# Changing a nanobody against a Listeria PRD domain-containing protein

Target, a PRD domain-containing protein from Listeria: MSFETDWQMISERSGDAMFFEKVMKKAKTEAEHDGIFLEPAQELGLASHVAAMIRRGREGEMFTIEDKALFDEVSLDSLYLAARICGMVSGIHEDEKYLLSIHFETAKLN

Starting nanobody (VHH), numbered sequentially along its chain: QVQLAESGGGLVQPGGSLRLSCSASGGIDRFFTMGWYRQAPGKQRELVASIFITDPEITNYADSVKGRFTISRDNVEKRVYLEMNNLKPEDTAVYYCNARRLAREYWGQGTQVTVSS

A model of the two together, with the target as the first chain:
């Protein structure tokens, strides 16, 4: 499947395709401003995560992390970037920033 | 120190199904990503499927297996599974479990899957 086909499927899974596109545009712009440039496969991974976050917020599913020490190696820059993006999405637990930060931290290794 | 253990390989007829399982010494929760790679004789190792351990809704599949294979995580058994349906001779390979935490990567020893009439 193409990038575009995968993207469309992810957008639909979010349950709010227009908002998904808004969040993804902001996430990519903010990452680039911080010097983080995602490869196409990494962008699809981030998109899948954002779609899942939007769906969880819409459906009232609260995701929490039992052991935050797992994320100790994630830089503050990546965590703050993730927190800004998570702040756009209503109805999600603050712990979502830890999950999202992995995408930005990993992309720094490019 | 980290050891990945695969199981569930075997011989199956075309159109059949198998379920691979992977576990890790010390548990899987310390990884961010796990997945399955495969290598046929004379070919390069290729990604089959991957899953985020921290958010198992996030999966990726090779185009050749989309719609036939499903990767999943079991929260109770702390294992990663690959359900392989509608198997084809082209799926014949050694299947390797892979686990990653940022730059650190680990491999299992592999399990043979053979699809033959």
């Amino acid at each position: 499947m193409s990038f575009e086909t995968d993207w469309q499927m992810i957008s639909e899974r979010s349950g709010d395709a227009m908002f998904f596109e808004k969040v993804m545009k902001k996430a990519k712009t903010e990452a680039e401003h911080d010097g983080i440039f995602l490869e196409p496969a990494q962008e699809l991974g981030l998109a899948s995560h954002v779609a899942a976050m939007i769906r969880r917020g819409r459906e009232g599913e609260m995701f929490t992390i039992e052991d935050k020490a797992l994320f100790d190696e994630v830089s503050l820059d990546s965590l703050y970037l993730a927190a800004r993006i998570c702040g756009m999405v209503s109805g999600i637990h603050e712990d979502e920033k830890y999950l999202l930060s992995i995408h930005f931290e990993t992309a720094k290794l490019n | 120190q980290v050891q990945l253990a695969e199981s569930g390989g075997g011989l199956v007829q075309p159109g059949g199904s198998l379920r691979l399982s992977c576990s890790a010494s010390g548990g899987i929760d310390r990884f961010f990503t796990m997945g399955w790679y495969r290598q046929a004789p004379g070919k390069q190792r290729e990604l089959v499927a991957s899953i985020f351990i921290t958010d198992p809704e996030i999966t990726n599949y090779a185009d050749s297996v989309k719609g036939r294979f499903t990767i999943s995580r079991d929260n109770v058994e702390k294992r990663v599974y690959l359900e392989m349906n509608n198997l084809k001779p082209e799926d014949t390979a050694v299947y390797y479990c892979n686990a990653r935490r940022l730059a650190r990567e680990y491999w299992g020893q592999g399990t043979q899957v053979t699809v033959s009439s």

The structures and binding effects described here are plausible, but all were computed and none was measured.

## L102->I

The L102->I mutant scored above the starting design and became the best design so far. Position 102 lies in the binder's CDR3, where leucine rested against the target's E73 and E105, and isoleucine kept the same partners. Although glutamate ends in a charge, its carbon stem offers a surface for a nonpolar neighbor.

Elsewhere, the binder's R101 stopped packing against the target's L70, and its D63 came near the target's similarly charged D6. Neither shift looks helpful, so the contacts do not explain the gain.

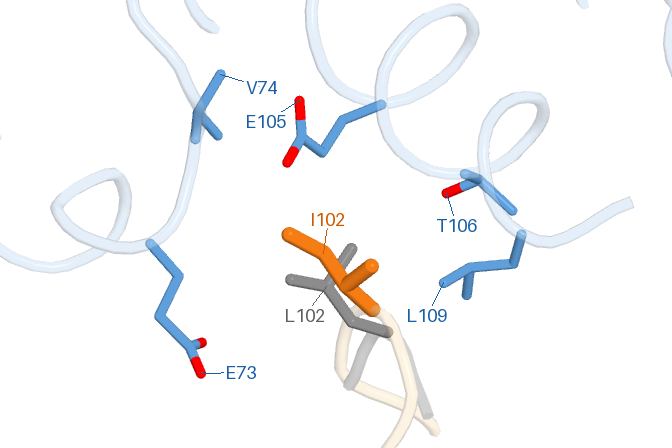
L102->I beside the target's E73, E105 and L109, with the old side chain in gray, the new one in orange and target residues in blue. Each close-up shows one of several predicted models, with close polar atoms joined by dashes; some don't hold up in repeat predictions, and the text doesn't count them.

## T54->L

With T54->L added, the mutant scored far above the best design so far, and the change was carried forward. In CDR2, threonine had touched the target's L99, while leucine reached both L99 and F71. The binder's D55 also settled against the target's F63, and the binder's I102 met the target residue that happens to be I102 as well.

This part of the target is hydrophobic. Replacing a short, partly polar side chain with a longer, nonpolar one probably covered it better.

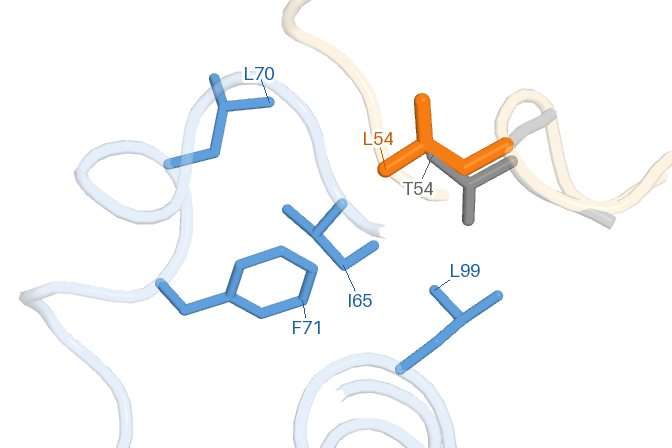
T54->L among the target's I65, L70, F71 and L99.

## D29->S

D29->S scored about level with the best design so far and was not kept. This CDR1 aspartate only grazed the target's L70, as did the serine that replaced it. Removing a negative charge seems to matter little at a position so marginal to the interface.

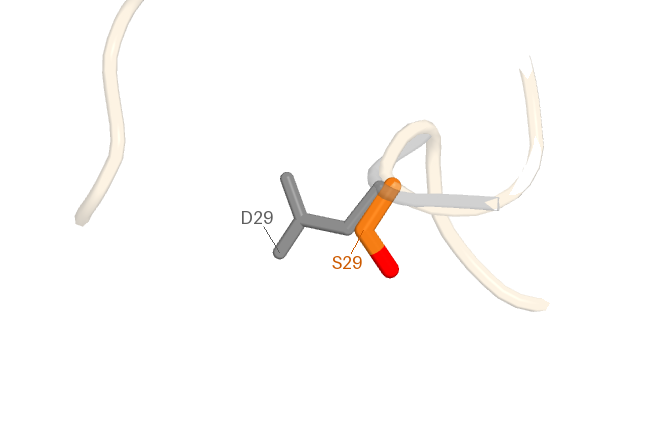
D29->S, with no target residue near enough to be drawn.

## R30->E

The R30->E mutant scored much the same as the best design so far, so arginine stayed. Both side chains made only glancing contact with the target's L70 from CDR1. A charge reversal would be expected to disrupt a salt bridge, but this position had none to lose.

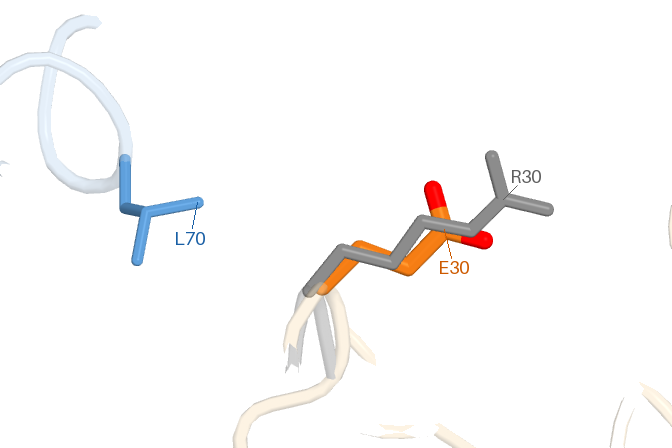
R30->E near the target's L70.

## R30->Y

R30->Y also scored on a par with the best design so far and was set aside. An aromatic ring could in principle lie against a leucine, yet tyrosine merely brushed the target's L70, just as arginine had. Positive, negative and aromatic residues all fared alike here, which suggests that the position contributes little to predicted binding.

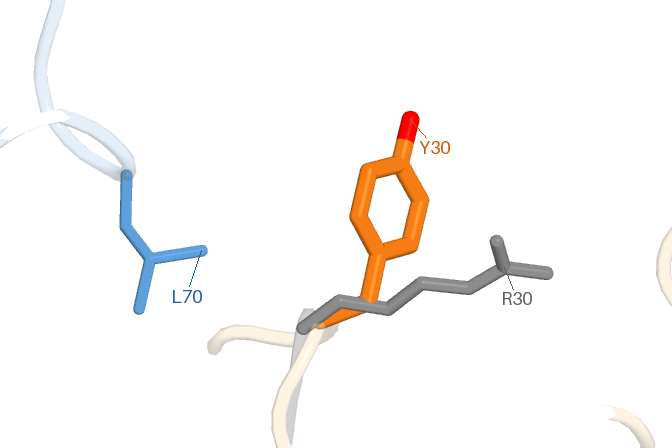
R30->Y near the target's L70.

## R101->F

Changing R101->F gave a mutant that scored above the best design so far and took its place. In CDR3, arginine had formed a hydrogen bond to the backbone of the target's L70 and a salt bridge with its E73. Phenylalanine gave up both and instead lay against the target's E73 and I102.

Other binder residues shifted too. F32 left the target's F71 for L99 and H103, F52 traded L99 for H49, and L54 lost touch with F71. The gain may reflect the ring's own packing, this wider rearrangement, or both. Polar bonds at a protein surface compete with water, so losing them need not be costly.

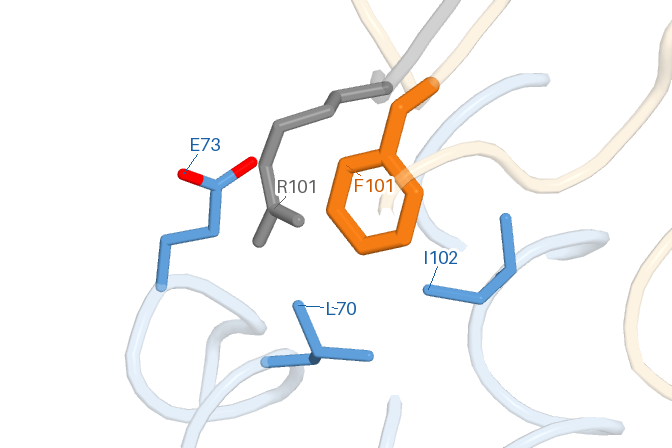
R101->F with the target's L70, E73 and I102.

## L54->I

The L54->I mutant scored far below the best design so far, which by now carried L102->I, T54->L and R101->F. Leucine, which was retained, touched the target's L99; isoleucine touched L99 and also F63. The added contact does not account for the drop.

Shape may be the reason. Isoleucine has the same atoms as leucine but branches right next to the backbone, as the original threonine did, and that early branch may fit poorly at this point in CDR2.

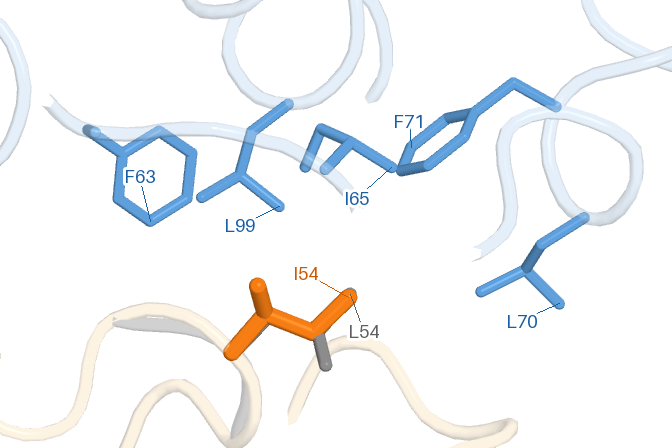
L54->I amid the target's F63, I65, L70, F71 and L99.

## L54->F

L54->F scored below the best design so far and was dropped. The ring kept leucine's contact with the target's L99 and spread to F63 and L70. The binder's F101 gained the target's F71, its D55 lost F63, and its E57 moved away from the like charge of E61.

Much of that sounds favorable, but broader contact did not bring a better result. The ring may have been too bulky to fit without disturbing its neighbors.

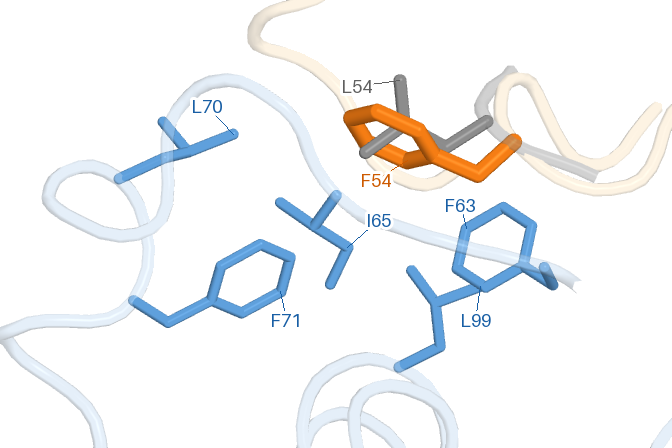
L54->F surrounded by the target's F63, I65, L70, F71 and L99.

## F32->S

F32->S produced a mutant that scored far below the best design so far, so phenylalanine remained. From CDR1, the ring had nestled against the target's L99, I102 and H103, whereas serine only skimmed I102.

Around it, the binder's F52 moved from the target's H49 to L99, E57 replaced I58 against the target's A52, and D55 lost F63, while F101 gained L70. A small polar side chain probably left a gap over a largely hydrophobic surface that these adjustments could not fill.

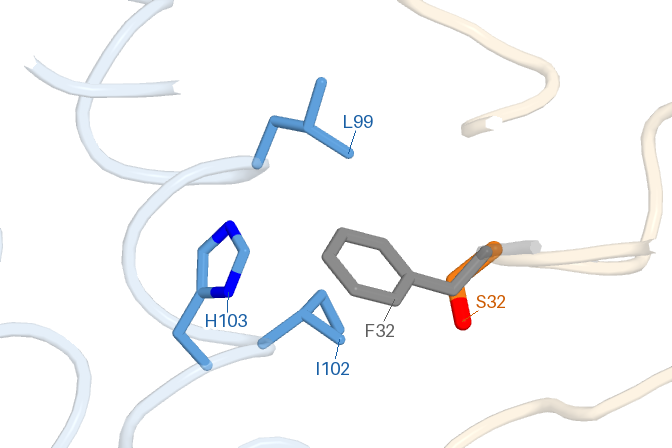
F32->S facing the target's L99, I102 and H103.

## L54->Y

The L54->Y mutant scored below the best design so far and was not adopted. Tyrosine, like leucine, touched the target's L99, and the binder's F101 picked up L70 and F71. However, the binder's D55 lost the target's F63, and its E57 lost salt bridges to R55 and R56.

As with phenylalanine, a large ring may have displaced the neighboring part of CDR2. Both aromatic residues cost less than isoleucine did, which suggests that extra bulk is easier to accommodate here than a branch beside the backbone.

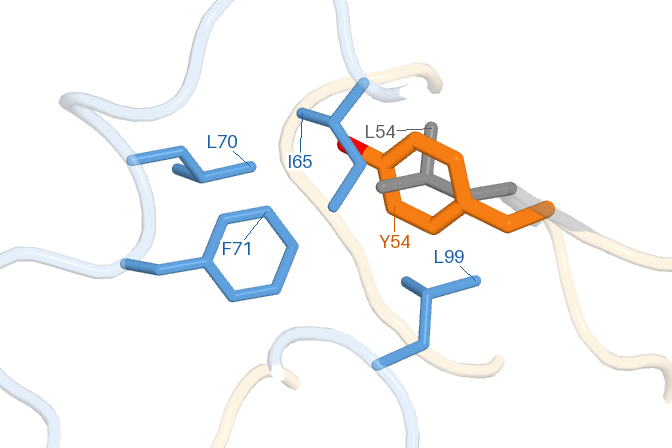
L54->Y next to the target's I65, L70, F71 and L99.

## F52->W

With F52->W, the mutant scored far below the best design so far, and the change was discarded. This CDR2 phenylalanine sat against the target's G45, H49 and H103. Tryptophan kept the histidines but lost G45. The binder's D55 also came away from the target's F63, and its D63 withdrew from D6.

Glycine has no side chain, so a partner can approach the target's helix closely there. The larger double ring may not have fitted that space.

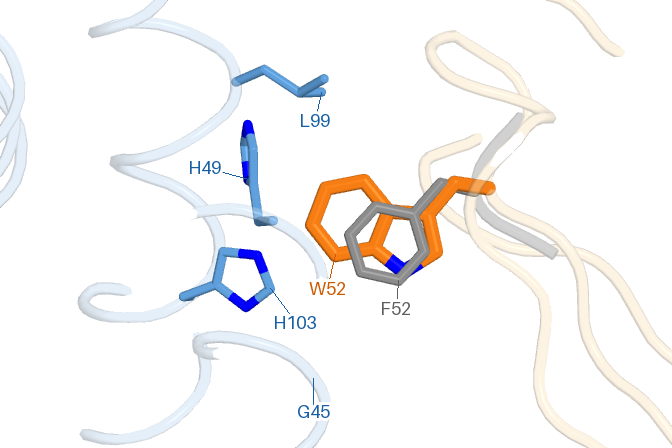
F52->W with the target's G45, H49, L99 and H103.

## F52->L

F52->L scored roughly even with the best design so far, which stayed as it was. Leucine made only light contact with the target's H49, L99 and H103, in place of phenylalanine's firmer packing against G45, H49 and H103.

Leucine lost G45 without an evident penalty, so that loss alone is unlikely to explain the tryptophan result. Together, these mutants suggest that position 52 has a size limit but does not require a ring.

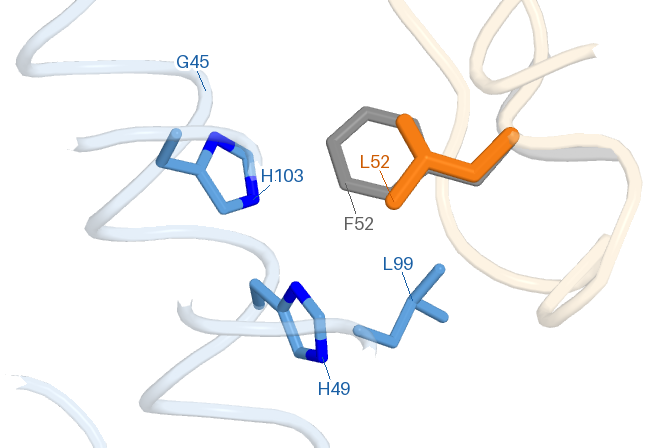
F52->L with the target's G45, H49, L99 and H103.

## F101->L

The F101->L mutant scored far below the best design so far, and phenylalanine was retained. The ring had lain against the target's E73 and I102, but leucine found no stable contact. The binder's F32 slid from the target's L99 and H103 to L70 and F71, and its F52 went from H49 to L99, largely reversing the shifts seen with R101->F.

Hydrophobicity alone was apparently not enough. Arginine and phenylalanine both reached the target, while leucine may have been too short.

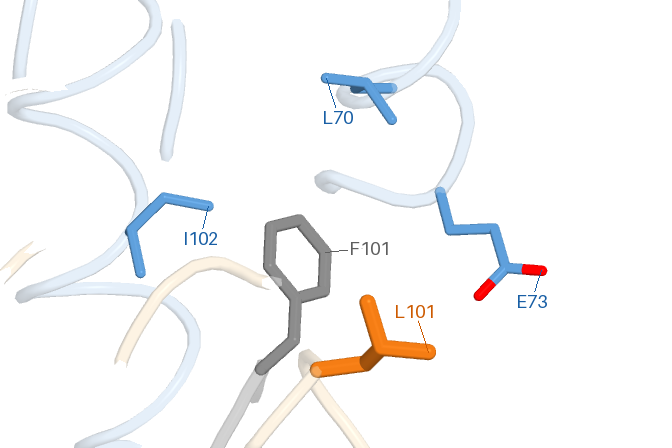
F101->L opposite the target's L70, E73 and I102.

## D55->F

D55->F scored far below the best design so far and went no further. In CDR2, aspartate had formed a salt bridge with the target's R56 and leaned against F63. Phenylalanine kept F63 and added L99, but could not pair with the arginine.

The binder's L54 lost the target's L99, F52 lost H49, and E57 lost its salt bridge with R55, although F101 gained L70. The ring probably both removed a useful charge and competed with L54 for the same surface.

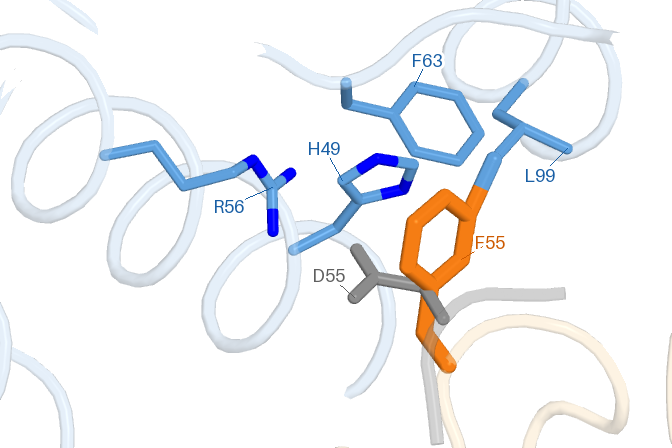
D55->F among the target's H49, R56, F63 and L99.

## F32->L

Changing F32->L gave a mutant that scored far below the best design so far, so it was left behind. Leucine held on to the target's I102 and reached F71, but lost phenylalanine's contacts with L99 and H103. The binder's F52, L54 and F101 gained the target's L99, F71 and L70 respectively, while F52 lost H49, D55 lost F63 and I58 lost S48.

Serine and leucine both brought large losses here, so the broad, flat ring seems to matter beyond its hydrophobicity.

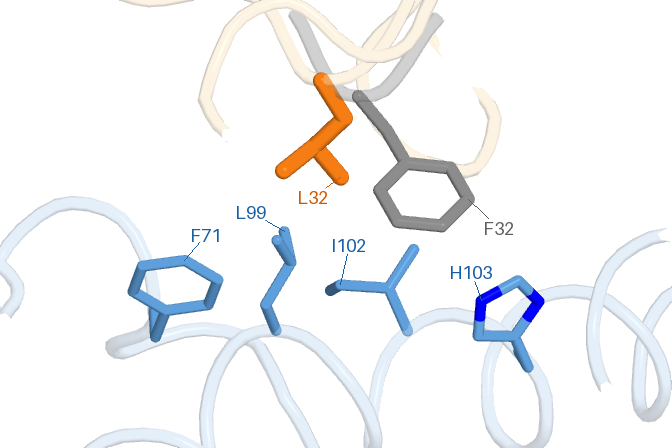
F32->L beside the target's F71, L99, I102 and H103.

## I58->F

The I58->F mutant scored far below the best design so far, and isoleucine stayed. This CDR2 residue had fitted against S48, H49 and A52 on a target helix. Phenylalanine kept S48 and A52 but lost H49, and the binder's D55 parted from the target's F63.

The small serine and alanine side chains form a shallow surface. A compact aliphatic residue may suit it better than a rigid ring, which could push the loop outward.

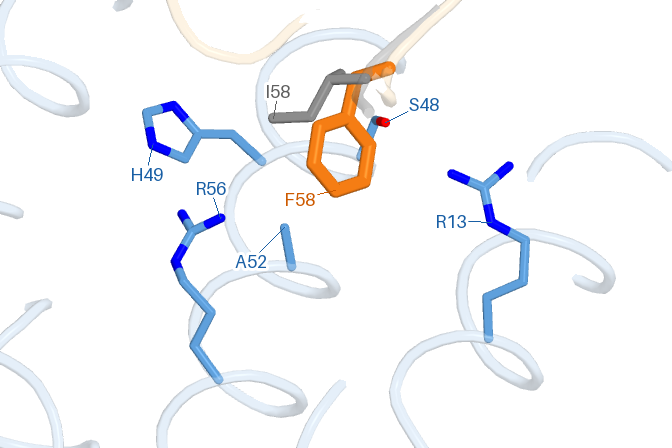
I58->F near the target's S48, H49, A52 and R56.

## D55->Y

D55->Y scored far below the best design so far and was not carried forward. In place of aspartate's salt bridge with the target's R56 and its contact with F63, tyrosine made hydrogen bonds to H49, R56 and E96 and pressed against H49, R56 and L99. Meanwhile, the binder's F52 lost the target's H49, and its E57 lost the salt bridge with R56, along with its unfavorable closeness to E61.

The new hydrogen bonds did not compensate. Both aromatic replacements removed a charge and added bulk, so either effect could be responsible.

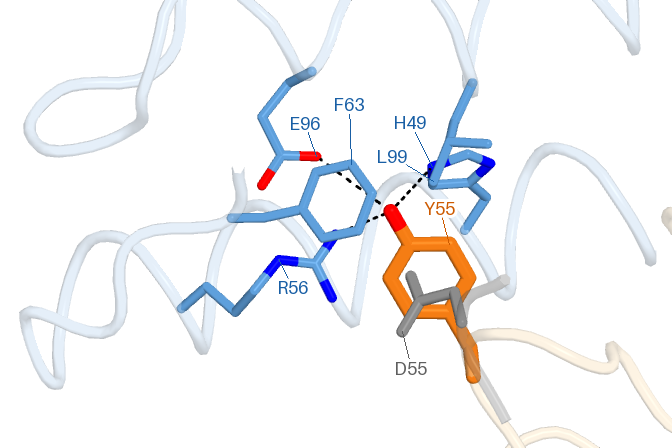
D55->Y with the target's H49, R56, F63, E96 and L99.

## R104->W

The R104->W mutant scored far below the best design so far, so arginine was kept. This CDR3 residue had formed a salt bridge with the target's E73, which tryptophan hardly reached. After R101->F, R104 was the binder's remaining charged partner for E73, which may explain why its loss was so costly.

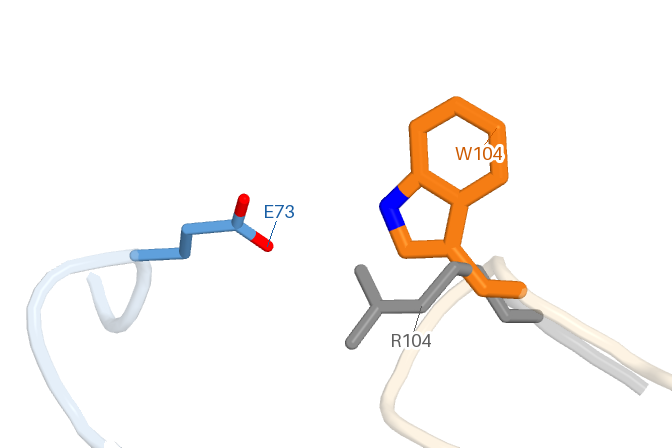
R104->W beside the target's E73.

## The best design overall

The best design combined L102->I, T54->L and R101->F. It scored far above the starting nanobody, and its interface was predicted with confidence.

Final sequence: QVQLAESGGGLVQPGGSLRLSCSASGGIDRFFTMGWYRQAPGKQRELVASIFILDPEITNYADSVKGRFTISRDNVEKRVYLEMNNLKPEDTAVYYCNARFIAREYWGQGTQVTVSS

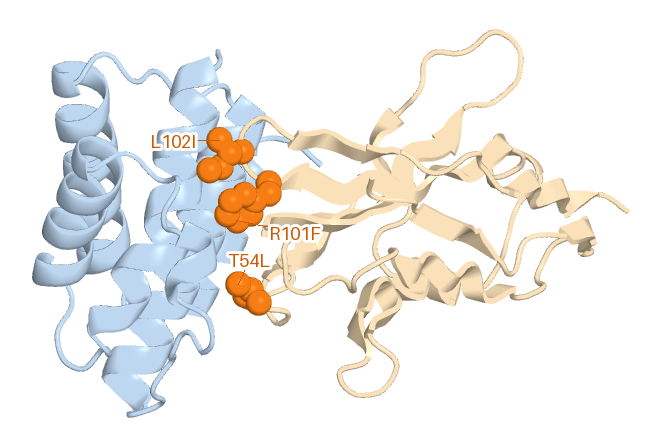
The final complex, with the target in pale blue, the binder in pale orange and the side chains that differ from the start as orange spheres.

## What the predictions favor for this target

The predictions favored closely fitted nonpolar side chains over the target's L99, I102 and H103. Binder positions 32 and 101 did best with phenylalanine, and leucine was a poor substitute at both. Position 54 preferred leucine against the target's L99, ahead of aromatic rings and well ahead of threonine or isoleucine. Position 52 accepted phenylalanine or leucine but not tryptophan. Isoleucine did better than phenylalanine at 58 and better than leucine at 102.

Around this core, the predictions favored keeping complementary charges: the binder's D55 opposite the target's R56, and its R104 opposite E73. The binder's E57 also paired with the target's R55 and R56, and its K66 with D6, though neither position was tested directly. Binder positions 29 and 30 were indifferent to the changes tried.

The modelled results argue against replacing D55 or R104 with aromatic residues, shrinking the rings at 32 and 101, or enlarging the side chains at 52, 54 and 58. At these positions, size, shape and charge were a better guide to predicted binding than the mere appearance of new contacts.